# Antibody mutations against a ribonuclease P protein

The target is the ribonuclease P protein component from Zavarzinella, or possibly one domain of it: MPRFRPYEHLRRAADFQAVYDRRRSAANGILVVYARENGMAYSRVGLSVSKKFGSAVRRNRIRRLLREAYRLSKEELPTGYDFVLVPRPRDDYALGDIRESLGKLVKQAVKKIEKDAQEPKPAEEPT

The starting antibody Fv, with each chain numbered sequentially, is: VH: EVQLQQSGAELVKPGASVKLSCTASGFPSGPYDMHWVKQRPEKGLEWIGRIIMGFGSIKYDPKFQDKATITADTSSNTAYLQLSSLTSEDTAVYYCAGTKTPDKVYWGQGTTLTVSS VL: DIQMTQSPASLSASVGETVTITCRASGNVYSRLAWYQQKQGKSPQLLVYNANSLADGVPSRFSGSGSGTQYSLKINSLQPEDFGSYYCQHDVVYPLTFGGGTKLEIK

Structure prediction before any mutation:
Amino acid sequence: MPRFRPYEHLRRAADFQAVYDRRRSAANGILVVYARENGMAYSRVGLSVSKKFGSAVRRNRIRRLLREAYRLSKEELPTGYDFVLVPRPRDDYALGDIRESLGKLVKQAVKKIEKDAQEPKPAEEPT
Amino acid sequence: EVQLQQSGAELVKPGASVKLSCTASGFPSGPYDMHWVKQRPEKGLEWIGRIIMGFGSIKYDPKFQDKATITADTSSNTAYLQLSSLTSEDTAVYYCAGTKTPDKVYWGQGTTLTVSS
Amino acid sequence: DIQMTQSPASLSASVGETVTITCRASGNVYSRLAWYQQKQGKSPQLLVYNANSLADGVPSRFSGSGSGTQYSLKINSLQPEDFGSYYCQHDVVYPLTFGGGTKLEIK
């Protein structure tokens, strides 16, 4: 069973802001995923659920679904990134749909980050 | 079953470069980490770096950043370790190790590199 | 960088004895610590992951413990096949350093 340890959670506002400032994300009708390199050997995840989703009970249900989707999917996700998950408003959420979106969107966001690292350097002049 | 097959032993001269390979089979689908580890005869294990197979993200120990270059060919599930400007200090066994989860680490058989004039 | 200080560097013990190998980290590794066994002429093999979980097929005479910066590997009732070298490694931040190793020899 995959485990989801306390140190794998993003909690600090500064860490959320660092992810947003990296400006690498992917989205569909279910979810937005923001990503940033973190310099660690494991990934961390933070959840950002807007108050416009309704009551605290509804928001906590969505948070539980997002955590479970991440926990069940993390072995298929790359290590070394901080992710912020932002659910889009919908009438319903199914765990399987969230998992599928998470896998696709993480791959897309990370691919953009890795493309940044592979950008060719300007040619150096010979001496 | 997961298997990692490393390329054969190498005997090379100082100043040359060498490219070692590690081909994985049997991993479940999705990304996995491939690590390179050095072991000199009188020394312990040294972590060189790792690549995320499938994504291409690479990290090095700074001690090896100017010595080692890690690459991969995803279509063949093969990772490579290139070592440049070889000296006698590079004589060692080099291991690849593949992992997807902390409870399962699969090691290659090791490749012996001998740098001799 | 997190450095791993492993002790003792070498250890002689008799079959049936209980031995303990220790590993100290220069910073918190949050129980993300592995123990490896390497028999002469062979690749390393995982014994313990996440500080205290036995890998599949590892005999129950092996146990890992610890938290924070202090970790131990204990071998109860030492067997002839247990001699070799033992290494700890953390997987928290890069580089993923190993301890210096412990060579376990049978008296």
């Amino acid at each position: 069973m995959p485990r989801f340890r306390p140190y794998e959670h993003l909690r600090r506002a500064a860490d959320f802001q660092a992810v947003y400032d990296r400006r690498r994300s992917a989205a569909n009708g279910i979810l937005v995923v923001y990503a940033r390199e973190n310099g660690m050997a494991y990934s961390r995840v933070g959840l950002s659920v807007s108050k416009k989703f309704g009551s605290a009970v509804r928001r906590n249900r969505i948070r539980r679904l997002l955590r479970e989707a991440y926990r069940l999917s993390k072995e298929e996700l790359p290590t070394g990134y901080d992710f912020v998950l932002v659910p889009r408003p919908r009438d319903d959420y199914a765990l399987g749909d969230i998992r599928e979106s998470l896998g696709k969107l993480v791959k897309q966001a990370v691919k953009k980050i890795e493309k940044d690292a592979q950008e060719p350097k300007p040619a150096e002049e010979p001496t | 079953e997961v298997q990692l097959q490393q390329s054969g032993a190498e005997l090379v001269k100082p100043g040359a470069s060498v490219k070692l390979s590690c081909t994985a089979s049997g991993f479940p689908s999705g990304p996995y980490d491939m690590h390179w580890v050095k072991q000199r005869p009188e020394k312990g294990l040294e972590w060189i770096g790792r690549i995320i197979m499938g994504f291409g993200s690479i990290k090095y120990d700074p001690k090896f950043q100017d010595k080692a270059t890690i690459t991969a060919d995803t279509s063949s599930n093969t990772a490579y370790l290139q070592l440049s400007s070889l000296t006698s200090e590079d004589t060692a066994v080099y291991y690849c190790a593949g992992t997807k989860t902390p409870d399962k680490v699969y090691w290659g058989q090791g490749t012996t590199l001998t740098v001799s004039s | 960088d997190i450095q791993m200080t492993q002790s003792p560097a070498s250890l002689s013990a008799s079959v049936g004895e209980t031995v303990t190998i220790t590993c100290r980290a220069s910073g918190n590794v949050y129980s993300r610590l592995a123990w490896y066994q390497q028999k002469q002429g062979k690749s390393p093999q995982l014994l313990v992951y996440n500080a205290n979980s036995l890998a599949d097929g590892v005999p129950s005479r092996f146990s890992g413990s610890g938290s924070g910066t202090q970790y131990s590997l204990k071998i109860n009732s030492l067997q002839p096949e247990d001699f070799g070298s033992y290494y700890c490694q953390h997987d928290v931040v890069y580089p993923l350093t190993f301890g210096g190793g412990t060579k376990l020899e049978i008296k």

All structures and outcomes here are computed predictions, not measurements, and real binding may differ.

## The CDR1 loops

Q: Is the light-chain R32G variant predicted to be a better binder than the starting design?

A: No, it is predicted to be worse. R32 in CDR-L1 hydrogen-bonds to target Y7 and lies against both Y7 and Y42, using a long, flat-ended side chain that suits aromatic rings. Glycine offers none of this, which may be why the variant cannot be placed reliably on the target. The starting design remains the parent sequence, the best so far.

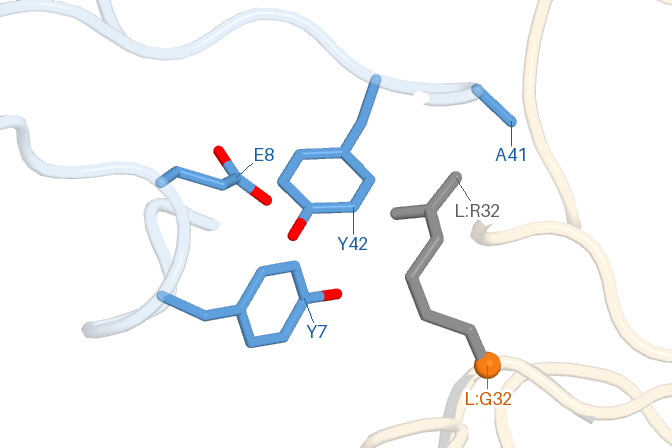
Light-chain R32G overlaid on the parent's pose, with the old side chain gray, the new one orange and target Y7, E8, A41 and Y42 blue. Dashes in these pictures mark polar contacts in a single prediction; some don't hold up in repeat predictions, and the text doesn't count them.

Q: Assume heavy-chain P31E were introduced. Is binding to the target predicted to drop?

A: Yes, it is predicted to drop. P31 in CDR-H1 rests against target E76, whereas the glutamate variant has no dependable binding geometry. The mutation plausibly puts one negative charge beside another, and it also removes proline's restraint on the loop. P31 stays.

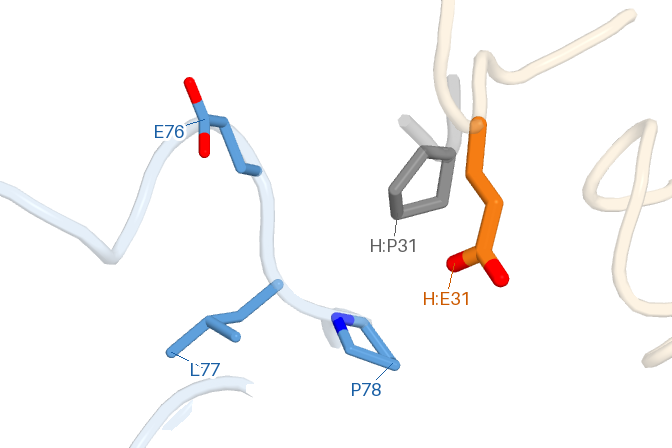
Heavy-chain P31E with target E76, L77 and P78.

## Light-chain CDR3

Q: Is light-chain D91N expected to make the binder less effective?

A: No, it is expected to be more effective. Both aspartate and asparagine only graze target A41 and Y42, so the contacts do not explain the gain. Asparagine keeps the shape without the charge, which might cost less to shield from water beside these uncharged residues. D91N joins the parent sequence.

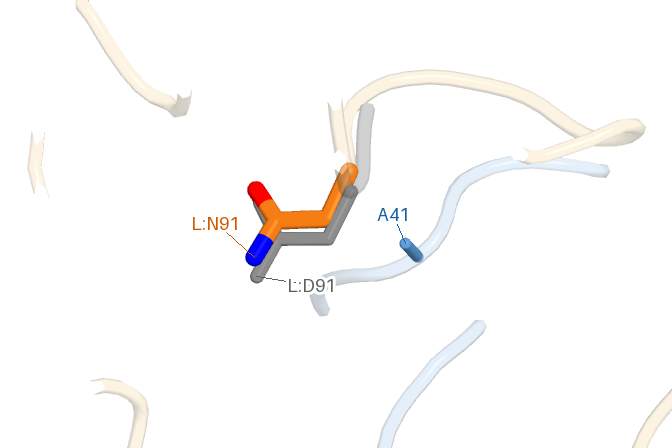
Light-chain D91N with target A41.

Q: Is the light-chain Y94R variant predicted to be the better binder here?

A: No, it is predicted to be far worse. Y94 lies along the target loop of G39, M40 and A41, making a backbone-to-backbone hydrogen bond with G39 and also bonding to the M40 backbone. With arginine, the position of the antibody becomes uncertain. This uncharged stretch probably gives too little compensation for burying a positive charge. The mutation is discarded.

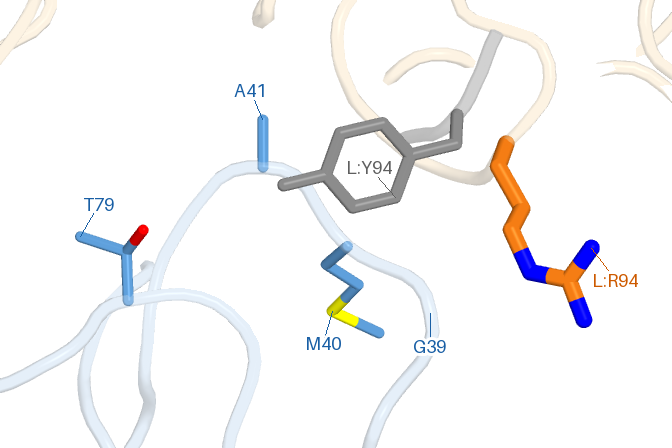
Light-chain Y94R with target G39, M40, A41 and T79.

Q: Suppose light-chain V92I is introduced. Is binding predicted to drop?

A: Yes, it is predicted to drop sharply. The backbone of V92 hydrogen-bonds to the backbone of target A41, while the isoleucine variant yields no trustworthy pose. Both side chains branch next to the backbone, and enlarging that branched shape may disturb the close approach the bond needs. V92 is retained.

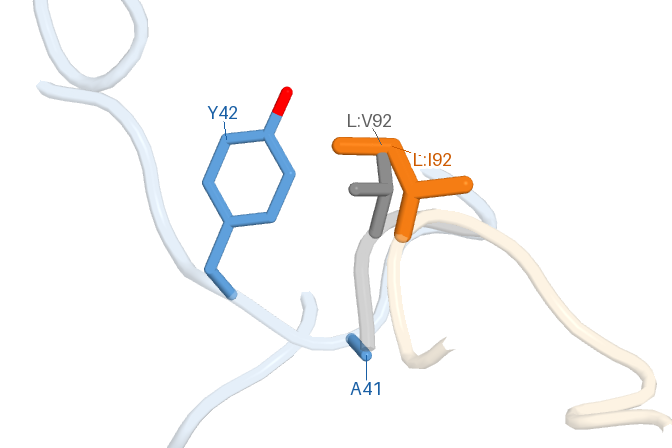
Light-chain V92I with target A41 and Y42.

## The heavy-chain CDR2 and CDR1 loops

Q: Does heavy-chain F55I render the binder less effective in the prediction?

A: No, more effective. F55 in CDR-H2 leans on target P78, K107 and V110, while isoleucine keeps only the contact with V110. Heavy-chain K100 also loses its hydrogen bond to the target E75 backbone, so the contacts alone do not account for the gain. A smaller hydrophobic side chain may simply sit more comfortably against the helix carrying V110. F55I is carried forward with light-chain D91N.

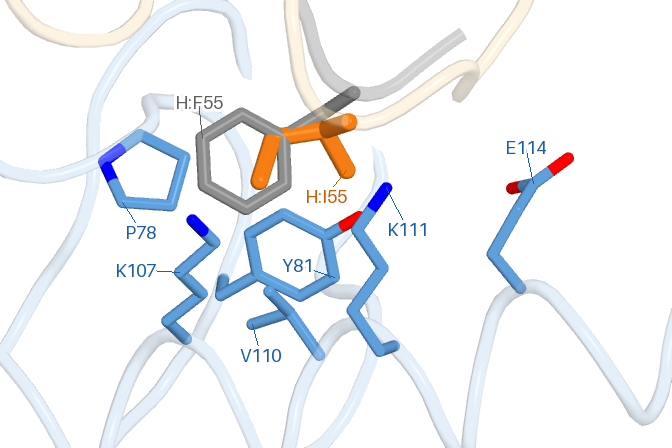
Heavy-chain F55I with target P78, Y81, K107, V110, K111 and E114.

Q: Is the heavy-chain S29T variant predicted to be the better binder?

A: No, it is predicted to be comparable. Serine and threonine at this CDR-H1 position both make only glancing contact with target E76. The hydroxyl is preserved, and the added methyl group appears to find nothing useful to touch. The parent sequence keeps S29.

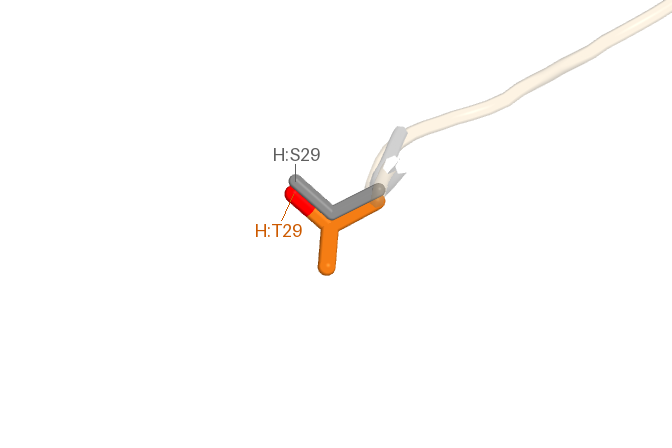
Heavy-chain S29T, with no target residue near enough to be drawn.

## The light-chain loops around target G39 to Y42

Q: Assume light-chain R32Q were introduced. Is binding predicted to drop?

A: Yes, a large drop is predicted. R32 supplies a hydrogen bond to target Y7 and packing against Y7 and Y42, and the glutamine variant has no reliable placement. Glutamine can donate hydrogen bonds, but it is shorter and neutral. Taken with R32G, this suggests that the tyrosines need arginine's reach, its positive charge or both. R32 stays.

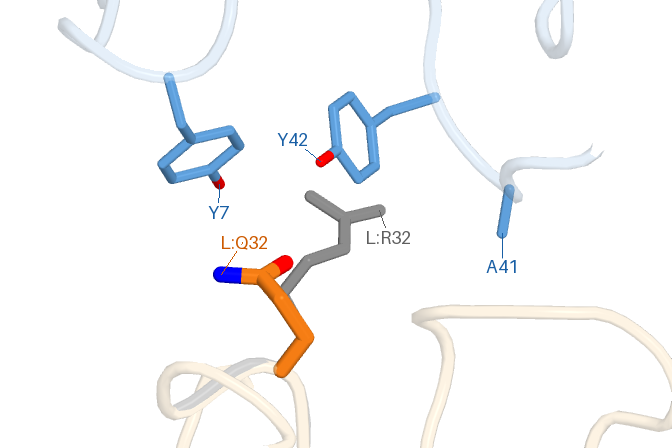
Light-chain R32Q overlaid on the parent's pose, with target Y7, A41 and Y42.

Q: Is light-chain Y94L expected to render the binder less effective?

A: No, it is expected to be more effective. In the current parent sequence, Y94 lies against target G39, M40 and A41. Leucine narrows this packing to G39 and makes a backbone-to-backbone hydrogen bond with it, a bond tyrosine showed in an earlier parent. A more compact, uncharged side chain may help the backbones meet, which also fits the result with arginine. Y94L enters the parent sequence.

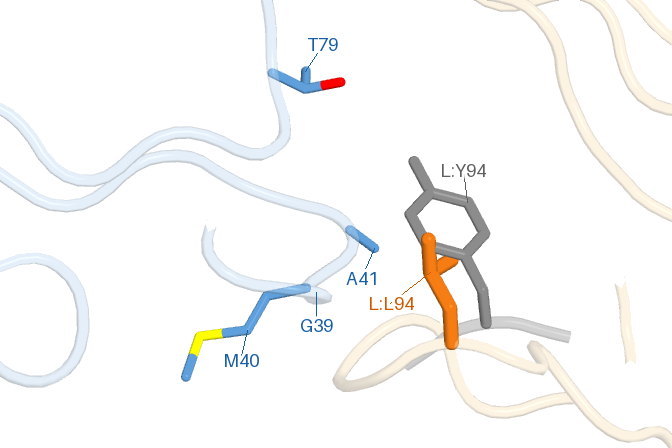
Light-chain Y94L with target G39, M40, A41 and T79.

Q: Is the light-chain V92Q variant predicted to be the better binder here?

A: No, it is predicted to be about the same. Glutamine preserves valine's backbone bond to target A41 and adds a hydrogen bond and packing with Y42. Nearby, light-chain L94 takes over from L96 against target A41, and heavy-chain I52 settles against target P78, all without a net benefit. Since glutamine is tolerated, the trouble with isoleucine may be its branched bulk rather than its length. V92 remains.

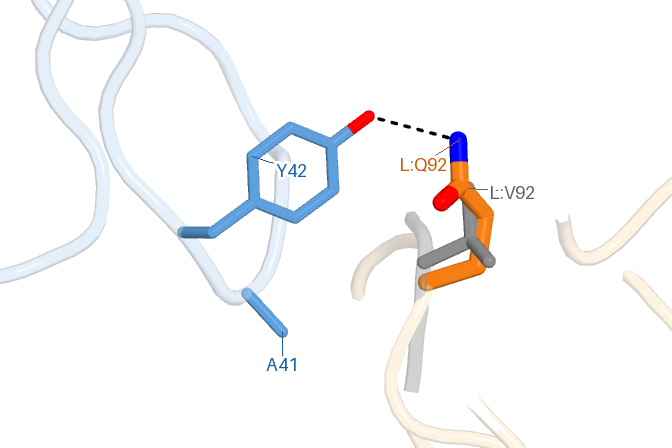
Light-chain V92Q with target A41 and Y42.

## The heavy-chain loops around target P78 to Y81

Q: Suppose heavy-chain I52P is introduced. Is binding predicted to drop?

A: Yes, it is predicted to drop steeply. I52 in CDR-H2 only brushes target P78, T79 and Y81, and proline makes no consistent contact. Heavy-chain I55 gains packing on target K107 and K111, and heavy-chain S57 bonds to target Y81. However, heavy-chain P31 leaves target P78, heavy-chain D33 loses its hydrogen bond to target T79, and light-chain L96 leaves target A41. Proline may reshape the loop and shift the whole interface. I52 is kept.

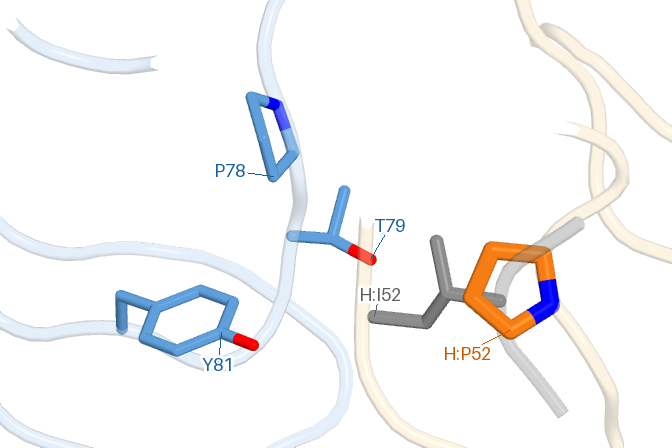
Heavy-chain I52P with target P78, T79 and Y81.

Q: Does heavy-chain P31K make the binder less effective, as modelled?

A: Yes, less effective. P31 now rests on target P78, whereas lysine brings a positive charge close to target K107. Heavy-chain I55 picks up contact with P78, but evidently that is not enough. With E76 and K107 both nearby on the target, either charge at position 31 may be repelled, and both mutations sacrifice proline's rigidity. The parent sequence is unchanged.

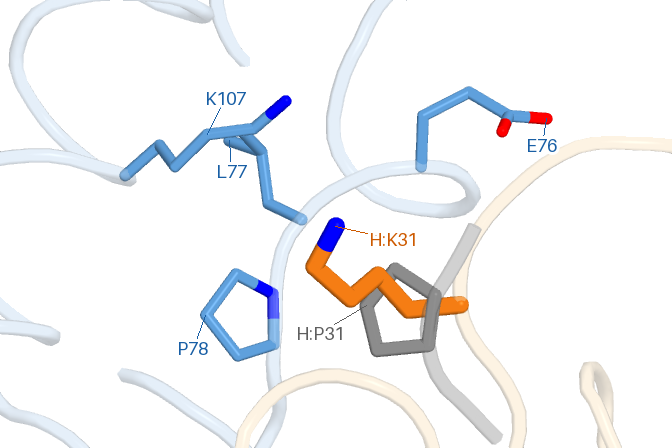
Heavy-chain P31K with target E76, L77, P78 and K107.

Q: Is the heavy-chain I52R variant predicted to be the better binder?

A: No, it is predicted to be much worse. The light contact of I52 with target P78, T79 and Y81 gives way to a complex whose arrangement is uncertain. A long, charged side chain may not fit here. Together with I52P, this suggests that isoleucine helps seat the loop despite touching the target so little, and it stays.

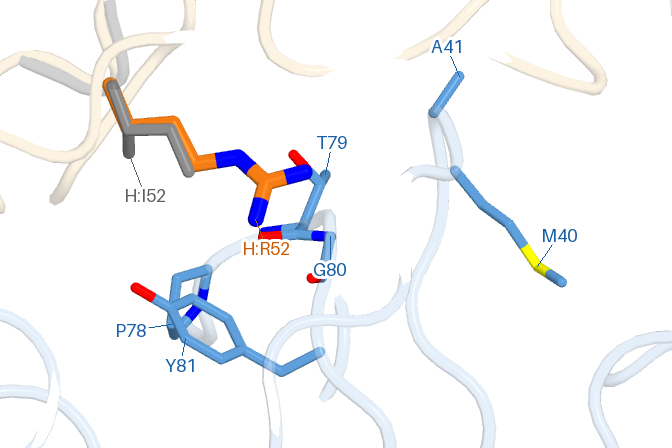
Heavy-chain I52R overlaid on the parent's pose, with target M40, A41, P78, T79, G80 and Y81.

Q: Assume heavy-chain R50H were introduced. Is binding predicted to drop?

A: Yes, it is predicted to drop. R50 in CDR-H2 just reaches target T79, and the shorter histidine has no lasting contact with the target. So faint a contact hardly explains the result, although arginine might also support neighboring antibody residues. R50 is retained.

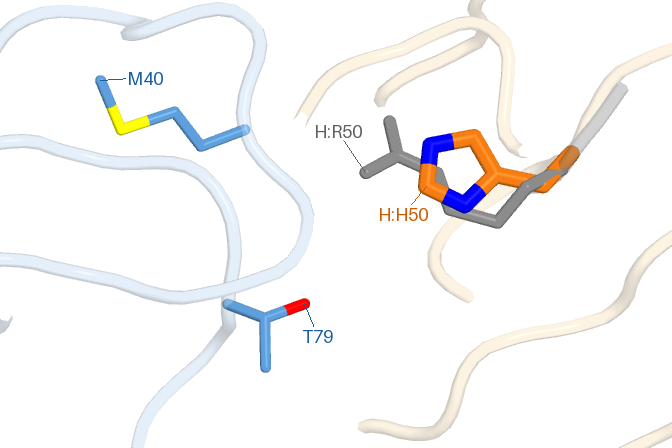
Heavy-chain R50H with target M40 and T79.

Q: Is heavy-chain G56N expected to render the binder less effective?

A: No, it is expected to be about equally effective. Glycine and asparagine both skim target E114. In the variant, heavy-chain I55 adds packing on target P78 and Y81, and heavy-chain S57 bonds to target E114, yet no advantage follows. Asparagine can adopt many of the backbone shapes that glycine favors, which may explain the tolerance. G56 stays.

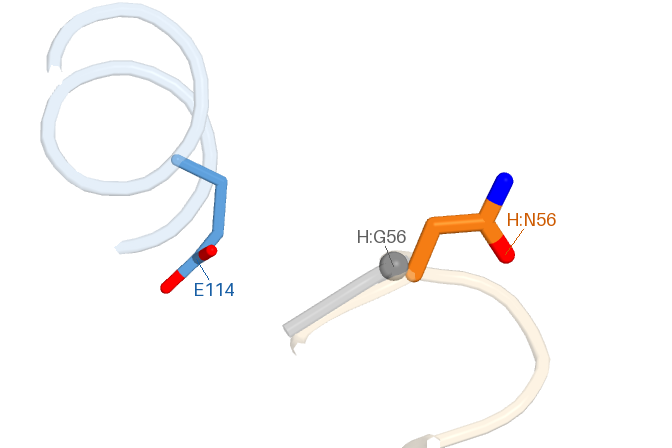
Heavy-chain G56N with target E114.

## Light-chain CDR3 at target A41

Q: Is the light-chain L96Y variant predicted to be the better binder here?

A: No, it is predicted to be far worse. L96 sits against the small side chain of target A41, and the tyrosine variant cannot be positioned with confidence. Its larger ring probably crowds the spot where CDR-L3 meets the target backbone. L96 is kept.

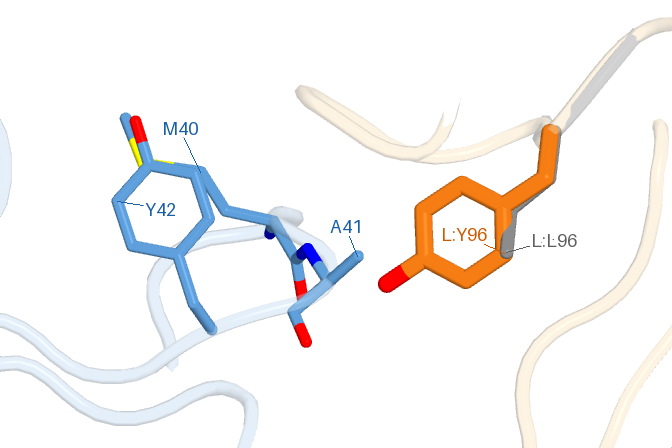
Light-chain L96Y overlaid on the parent's pose, with target M40, A41 and Y42.

## What the predictions favor

The best design overall combines heavy-chain F55I with light-chain D91N/Y94L. It is predicted to be a far better binder than the starting design, and its interface is modelled with confidence.

Its sequence is: VH: EVQLQQSGAELVKPGASVKLSCTASGFPSGPYDMHWVKQRPEKGLEWIGRIIMGIGSIKYDPKFQDKATITADTSSNTAYLQLSSLTSEDTAVYYCAGTKTPDKVYWGQGTTLTVSS VL: DIQMTQSPASLSASVGETVTITCRASGNVYSRLAWYQQKQGKSPQLLVYNANSLADGVPSRFSGSGSGTQYSLKINSLQPEDFGSYYCQHNVVLPLTFGGGTKLEIK

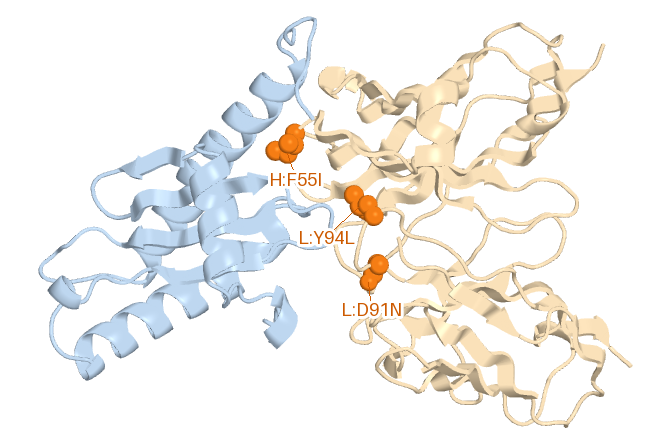
The whole final complex, with the target pale blue, the binder pale orange and side chains that differ from the start as orange spheres.

On the light chain, the predictions favor arginine at 32 against target Y7 and Y42, with Y30 also resting on Y7. CDR-L3 holds the target loop through backbone hydrogen bonds, from V92 to target A41 and from L94 to target G39. The preferred side chains here are uncharged and modest in size: asparagine at 91, valine or glutamine at 92, and leucine at 94 and 96.

On the heavy chain, they favor proline at 31 against target P78, isoleucine at 55 against target V110, and the lightly touching R50 and I52. In the final model, D33 bonds to target T79, K100 again bonds to the target E75 backbone, and T101 packs against E75, although these antibody positions are untested. Heavy-chain 29 and 56 each tolerate the small polar replacement tried.

The predictions argue against shortening light-chain R32 or heavy-chain R50, placing a charge at heavy-chain 31, or putting proline or arginine at heavy-chain 52. In CDR-L3, they disfavor isoleucine at 92, arginine at 94 and tyrosine at 96. Overall, this target appears to reward compact side chains and a close backbone fit more than additional contacts.